Designing a minibinder against a Limnohabitans polyhydroxyalkanoic acid system family protein

The surface that the binder covers spans several helices of the target, along with nearby strand and loop residues, and mixes hydrophobic side chains with charged ones. The target is a polyhydroxyalkanoic acid system family protein from Limnohabitans sp. Rim8, or possibly one domain of it. The binder has 67 residues and two helices. All structures and binding effects here are computed, and none has been measured.

Target sequence: MADIEIHRPHGLDLARAQGLAQEWLAQAQNDWGMLCTHSTLAGQDTVTFERVGAKGVLQVDATHFDMHISLGFLLRAYKKKIEETINRNLDEALGRLA

Starting binder: NEEEEEEEEEEERRRKAARIFEKVEEYQKKIKFVLAEAIKAGLSKEEIRAILERMLEEFKREIDEIL

Backbone model:
């Protein structure tokens, strides 16, 4: 289904995790030119990201970040590099806040 | 200082990301056009695959130069 699936415990309170998700939403919009949506339901935030050749969903709850990314034909060749970059950014963000 | 170096690296990654998506958009348009022409010309699945593989190789070369 998704080309990249990341399930990461965050160890943060929900408000801080939500703040981080909002920072990532802004980064996706400003740095990557993505079309993004954001909704909140029952303590879970859902952020969608879409640009030509890539789309994804980030869900944030009290305990985890859950990310699912689908890649088009061209970017699928870079699946591993994209996943490594996302994991590295997550490690840096969570290490900084720990 | 290290904070300024990290910001410069992040800005460079952002510029590279923008150029990468510009290439993705360019190649998606090229692929759509080439596939439409190949289908009109009655090319076989093997011939179409060969065309796509060449286009993917070209795309990868351009992306690698950006990275």
């Amino acid at each position: 289904m998704a080309d990249i699936e990341i399930h990461r415990p965050h160890g943060l309170d929900l408000a801080r995790a939500q703040g981080l998700a909002q920072e990532w939403l802004a980064q996706a919009q400003n740095d990557w030119g993505m079309l993004c949506t954001h909704s909140t339901l029952a303590g879970q935030d859902t952020v969608t990201f879409e640009r030509v050749g890539a789309k994804g969903v980030l869900q944030v709850d009290a305990t985890h970040f859950d990310m699912h990314i689908s890649l088009g034909f061209l970017l699928r060749a870079y699946k591993k590099k994209i996943e490594e970059t996302i994991n590295r950014n997550l490690d840096e963000a969570l290490g900084r806040l720990a | 200082n290290e904070e300024e170096e990290e910001e410069e690296e992040e800005e460079e990654r952002r510029r590279k990301a923008a150029r990468i998506f510009e290439k993705v958009e360019e190649y998606q348009k090229k692929i759509k056009f080439v596939l439409a022409e190949a289908i009109k010309a009655g090319l076989s699945k093997e011939e179409i695959r060969a065309i796509l593989e060449r286009m993917l190789e070209e795309f990868k070369r351009e992306i690698d130069e950006i990275l």

We begin by changing the binder's Glu25, in its first helix, to Met. The starting design has no reliable placement on the target, so the glutamate has no contacts to describe. Set against the start, the variant's predicted affinity comes out ahead. Met25 lies against the target's Val52, probably giving the helix a hydrophobic foothold. This becomes the best design so far.

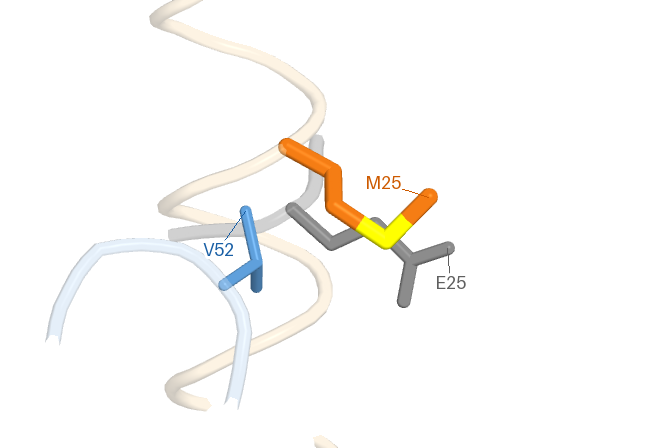
Glu25 to Met beside target Val52, with the old side chain gray, the new one orange and the target blue. In every panel, a dashed line is a polar contact in that particular model; a bond that most other predictions lack is treated as absent in the text.

Next consider Asn1 to His, at the binder's tip, where the asparagine makes no lasting target contact. It hurts predicted binding badly. The model can no longer place the binder with confidence, which the contacts do not explain. Asn1 stays.

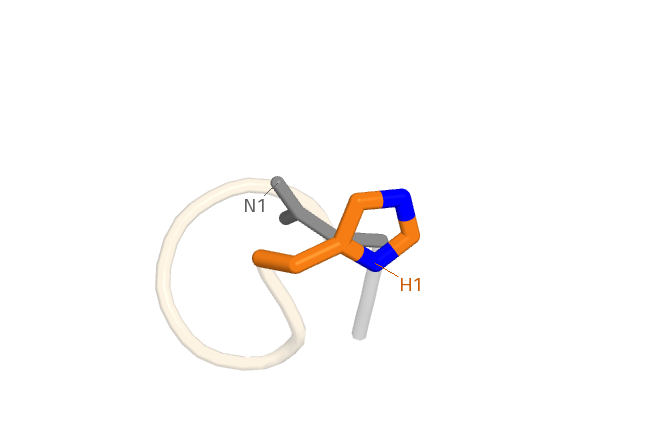
Asn1 to His, overlaid on the earlier pose, with no target residue close enough to draw.

Glu6, early in the first helix, also lacks a steady partner. Changing it to Ala makes modelled binding about the same. The alanine finds no partner either, so there is probably little to gain or lose in this pose. We keep Glu6.

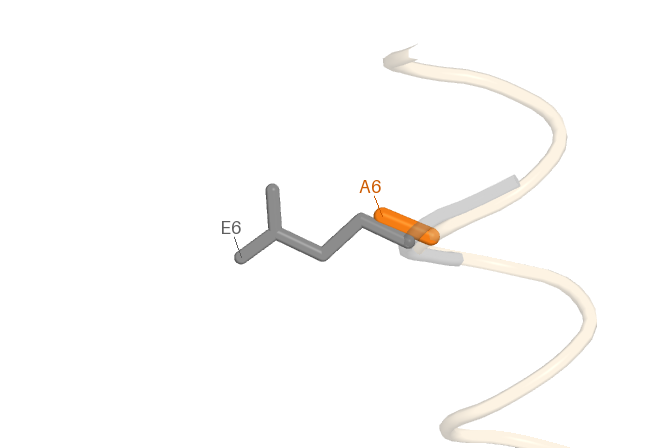
Glu6 to Ala, with no target residue near enough to show.

Further along that helix, Gln28 grazes the target's Val52, Gly53 and Leu74. With Gln28 changed to Tyr, predicted affinity falls far behind the best design so far. No dependable pose remains, perhaps because the ring needs more room than this spot offers. The change is dropped.

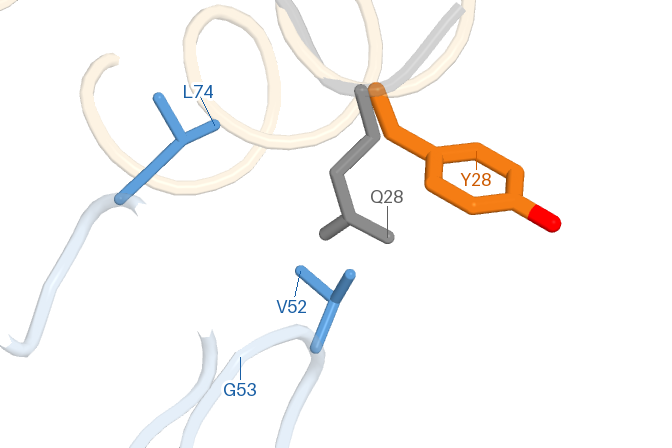
Gln28 to Tyr, overlaid on the earlier pose, near target Val52, Gly53 and Leu74.

Now take Ala17 to Thr, where the first helix rests against the target's Trp32. This greatly harms computed binding, and the placement becomes uncertain. A branched side chain may hold the helix away from the tryptophan, and threonine also suits helices less well. Ala17 remains.

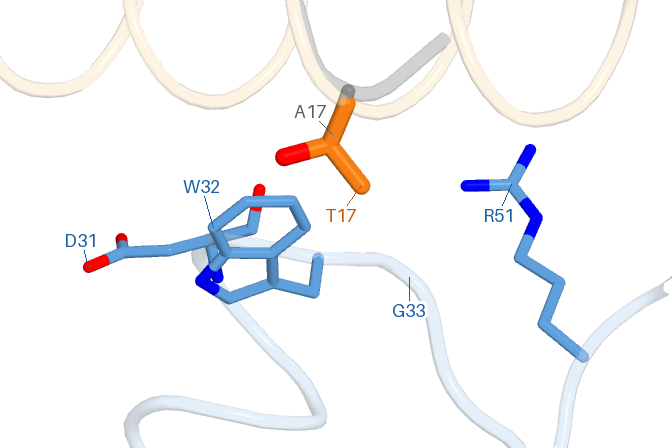
Ala17 to Thr, overlaid on the earlier pose, near target Asp31, Trp32, Gly33 and Arg51.

Returning to Gln28 and its light touch on Val52, Gly53 and Leu74, we try Phe. This makes predicted binding much weaker, with no settled pose. Phenylalanine lacks tyrosine's hydroxyl, so their shared bulk is the likelier problem. It is discarded.

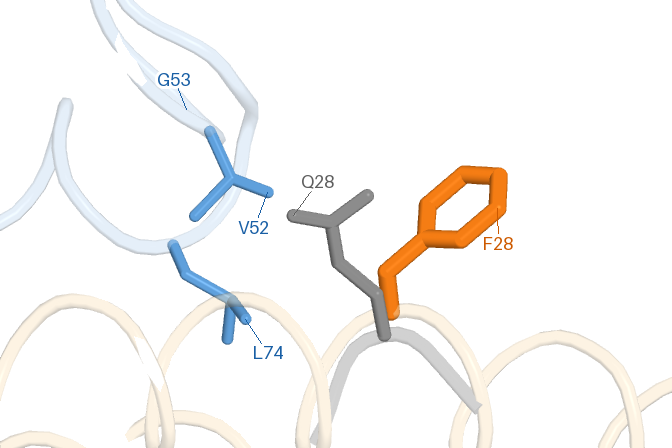
Gln28 to Phe, overlaid on the earlier pose, near target Val52, Gly53 and Leu74.

In the second helix, Phe59 leans on the target's Leu74. The expected affinity of the Phe59 to His variant comes out far behind. Its position on the target is unresolved, plausibly because a smaller, polar ring is a poor partner for leucine. Phe59 is retained.

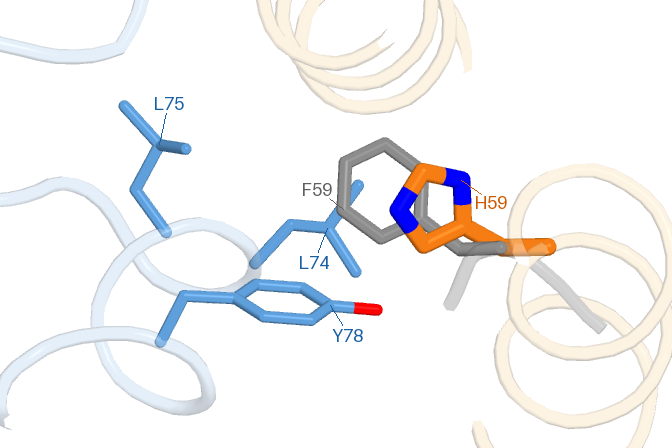
Phe59 to His beside target Leu74, Leu75 and Tyr78.

The next step pairs Gln28 to Asn with Ile63 to Val. Gln28 brushes Val52, Gly53 and Leu74, while Ile63, in the second helix, sits against the target's Tyr78. Together the changes help predicted binding. Asn28 still skims Val52 and Leu74, and Val63 keeps the Tyr78 contact. Shorter side chains may let the helices settle closer, though neither change can be credited alone. Both enter the best design so far.

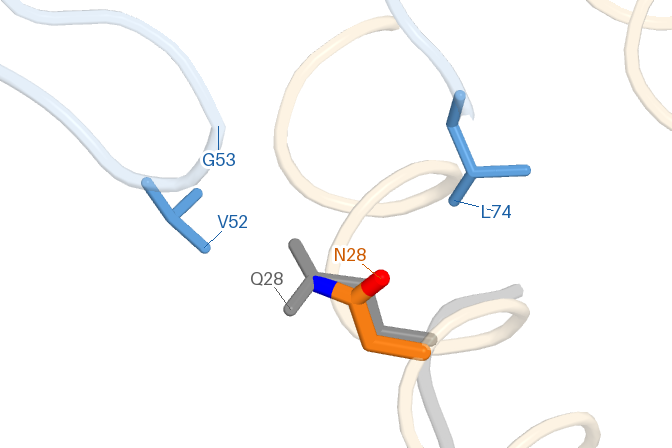
Gln28 to Asn near target Val52, Gly53 and Leu74.

Leu52 of the binder's second helix only just reaches the target's Phe73. Changing it to Phe makes modelled binding weaker. The new ring has no steady target contact and may fit less well between the binder's own helices. Leu52 stays.

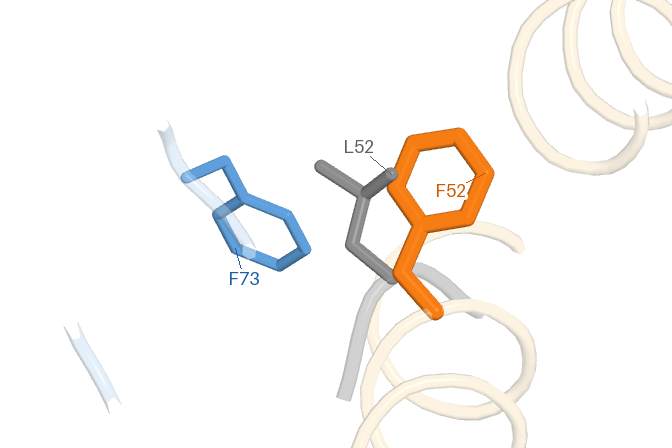
Binder Leu52 to Phe near target Phe73.

Back at Ala17, against Trp32, the change is to Arg. Predicted affinity comes out far below the best design so far, and the pose is unreliable. Arginine favors helices, so crowding better explains both this result and the threonine one. We keep the alanine.

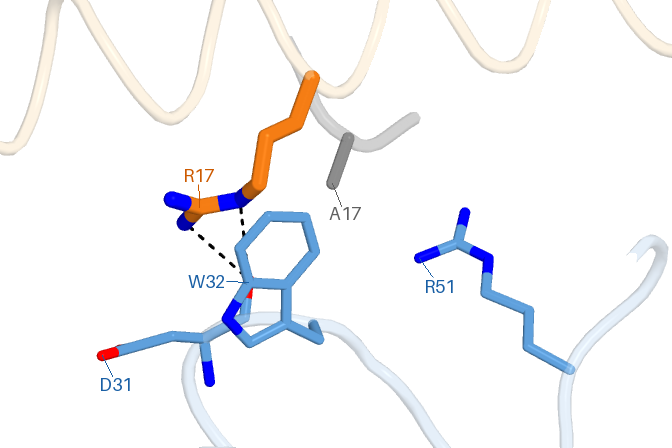
Ala17 to Arg near target Asp31, Trp32 and Arg51.

Consider Tyr27 to His, in the first helix, where the tyrosine lies on the target's Leu74. It sharply hurts computed binding and leaves the placement in doubt. As at position 59, histidine probably offers this leucine too little hydrophobic surface. Tyr27 remains.

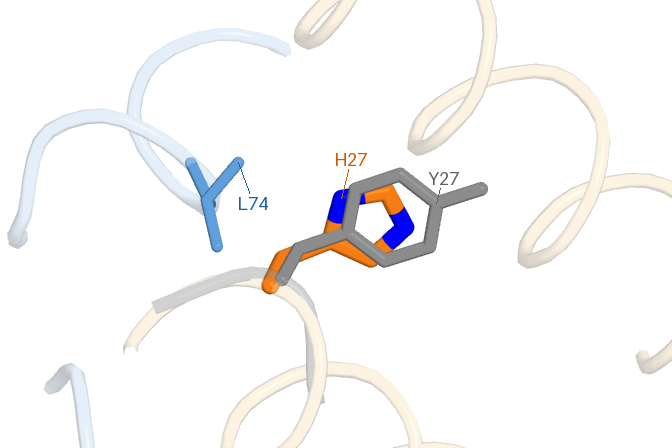
Tyr27 to His, overlaid on the earlier pose, beside target Leu74.

The binder's Arg14 hydrogen-bonds to the backbone of the target's Asn30 and rests against Asp31. Arg14 to Gln makes predicted binding much weaker, with no trustworthy pose. Glutamine likely lacks the reach and positive charge that suit this acidic spot. Arg14 is kept.

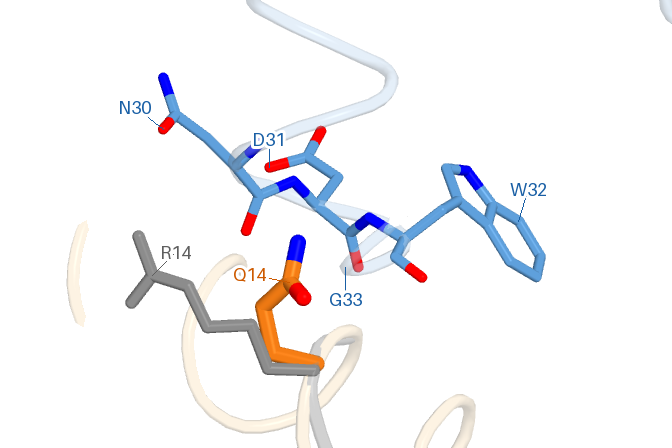
Arg14 to Gln, overlaid on the earlier pose, near target Asn30, Asp31, Trp32 and Gly33.

Now Met25, which touches the target's Val52, changes to Asp. The variant's predicted affinity comes out far ahead. Asp25 forms a salt bridge with the target's Arg51, and contacts shift elsewhere. The binder's Glu10 gains a salt bridge to Arg96, although it and Glu9 now sit near the like-charged Glu92. Binder Arg13 loses its bridge to Asp31, and Phe21 leaves Val52. Charge alone cannot explain the gain, since the starting design had glutamate here; the shorter aspartate may hold the charge where Arg51 can use it. This is now the best design so far.

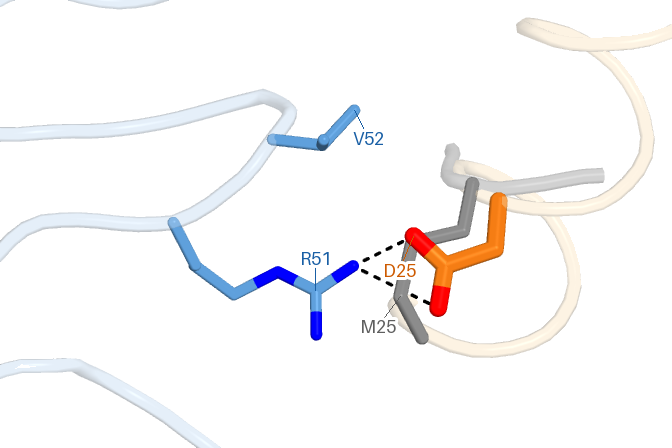
Met25 to Asp, with the old binder overlaid on the new pose, beside target Arg51 and Val52.

Turn to Phe21 to Asp. This first-helix phenylalanine nestles against the target's Trp32, Met34 and Arg51, with a backbone hydrogen bond to Arg51. The change severely hurts modelled binding, and no clear pose emerges. Even with an arginine nearby, a small charged group probably cannot replace the ring in this largely hydrophobic site. Phe21 stays.

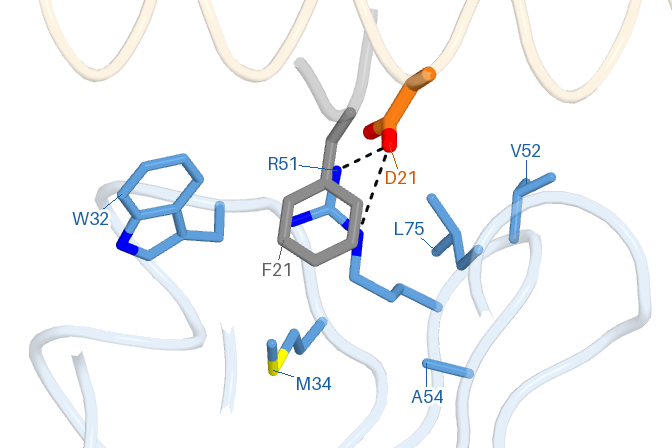
Phe21 to Asp among target Trp32, Met34, Arg51, Val52, Ala54 and Leu75.

Another step combines Glu6 to Ala with Lys60 to Tyr. Glu6 now forms a salt bridge with the target's Arg96 and lies near Glu92. Lys60, in the second helix, lies along Ala77 and Tyr78, with a backbone hydrogen bond to Tyr78. The pair makes predicted binding far weaker and the placement uncertain. The lost bridge, the bulky ring or both may be responsible; Ala6 was tolerated earlier, but Glu6 then had no partner. Neither change is kept.

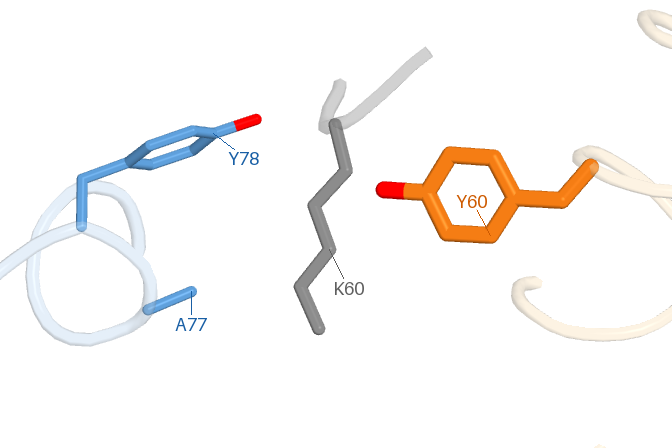
Lys60 to Tyr, overlaid on the earlier pose, beside target Ala77 and Tyr78.

Asp25 to Glu comes together with Ile31 to Pro. Asp25 pairs with the target's Arg51, and Ile31, in the first helix, presses on Phe73 and Leu74. Computed affinity comes out far behind, without a dependable pose. Proline probably disrupts the helix and its packing, and the longer glutamate may misplace the charge, but the effects cannot be separated. Both are discarded.

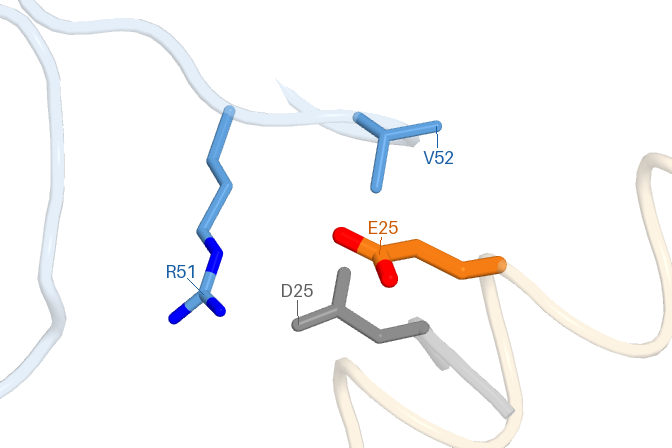
Asp25 to Glu near target Arg51 and Val52.

The best design overall carries Asp25, Asn28 and Val63. It has a confidently modelled interface and is predicted to bind far better than the start.

Final binder: NEEEEEEEEEEERRRKAARIFEKVDEYNKKIKFVLAEAIKAGLSKEEIRAILERMLEEFKREVDEIL

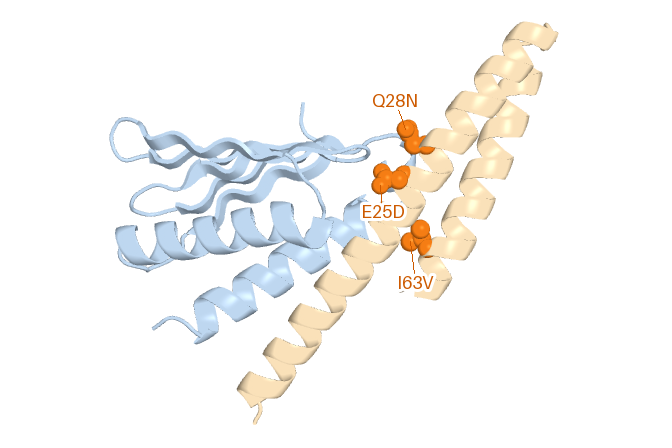
The final complex, with the target pale blue, the binder pale orange and side chains that differ from the start as orange spheres.

The predictions favor a binder that covers the target's Phe73, Leu74 and Leu75 with hydrophobic side chains, here Val24, Tyr27, Ile31, Leu56 and Phe59, while Lys60, Val63 and Leu67 lie around Tyr78. Against Trp32, they favor a small residue at binder position 17 and an aromatic ring at 21. Position 28 does best with a compact side chain, although asparagine was tested only alongside Val63. Complementary charges border this core: a short acid at 25 for the target's Arg51, and arginine at 14 for Asp31. The final model also pairs binder Arg13 with Glu92, and Glu6 and Glu10 with Arg96. The predictions disfavor bulk at 17 and 28, phenylalanine at 52, histidine at 27 or 59, aspartate at 21 and loss of Arg14. They also warn against histidine at position 1, for reasons unknown, and probably against proline within the first helix.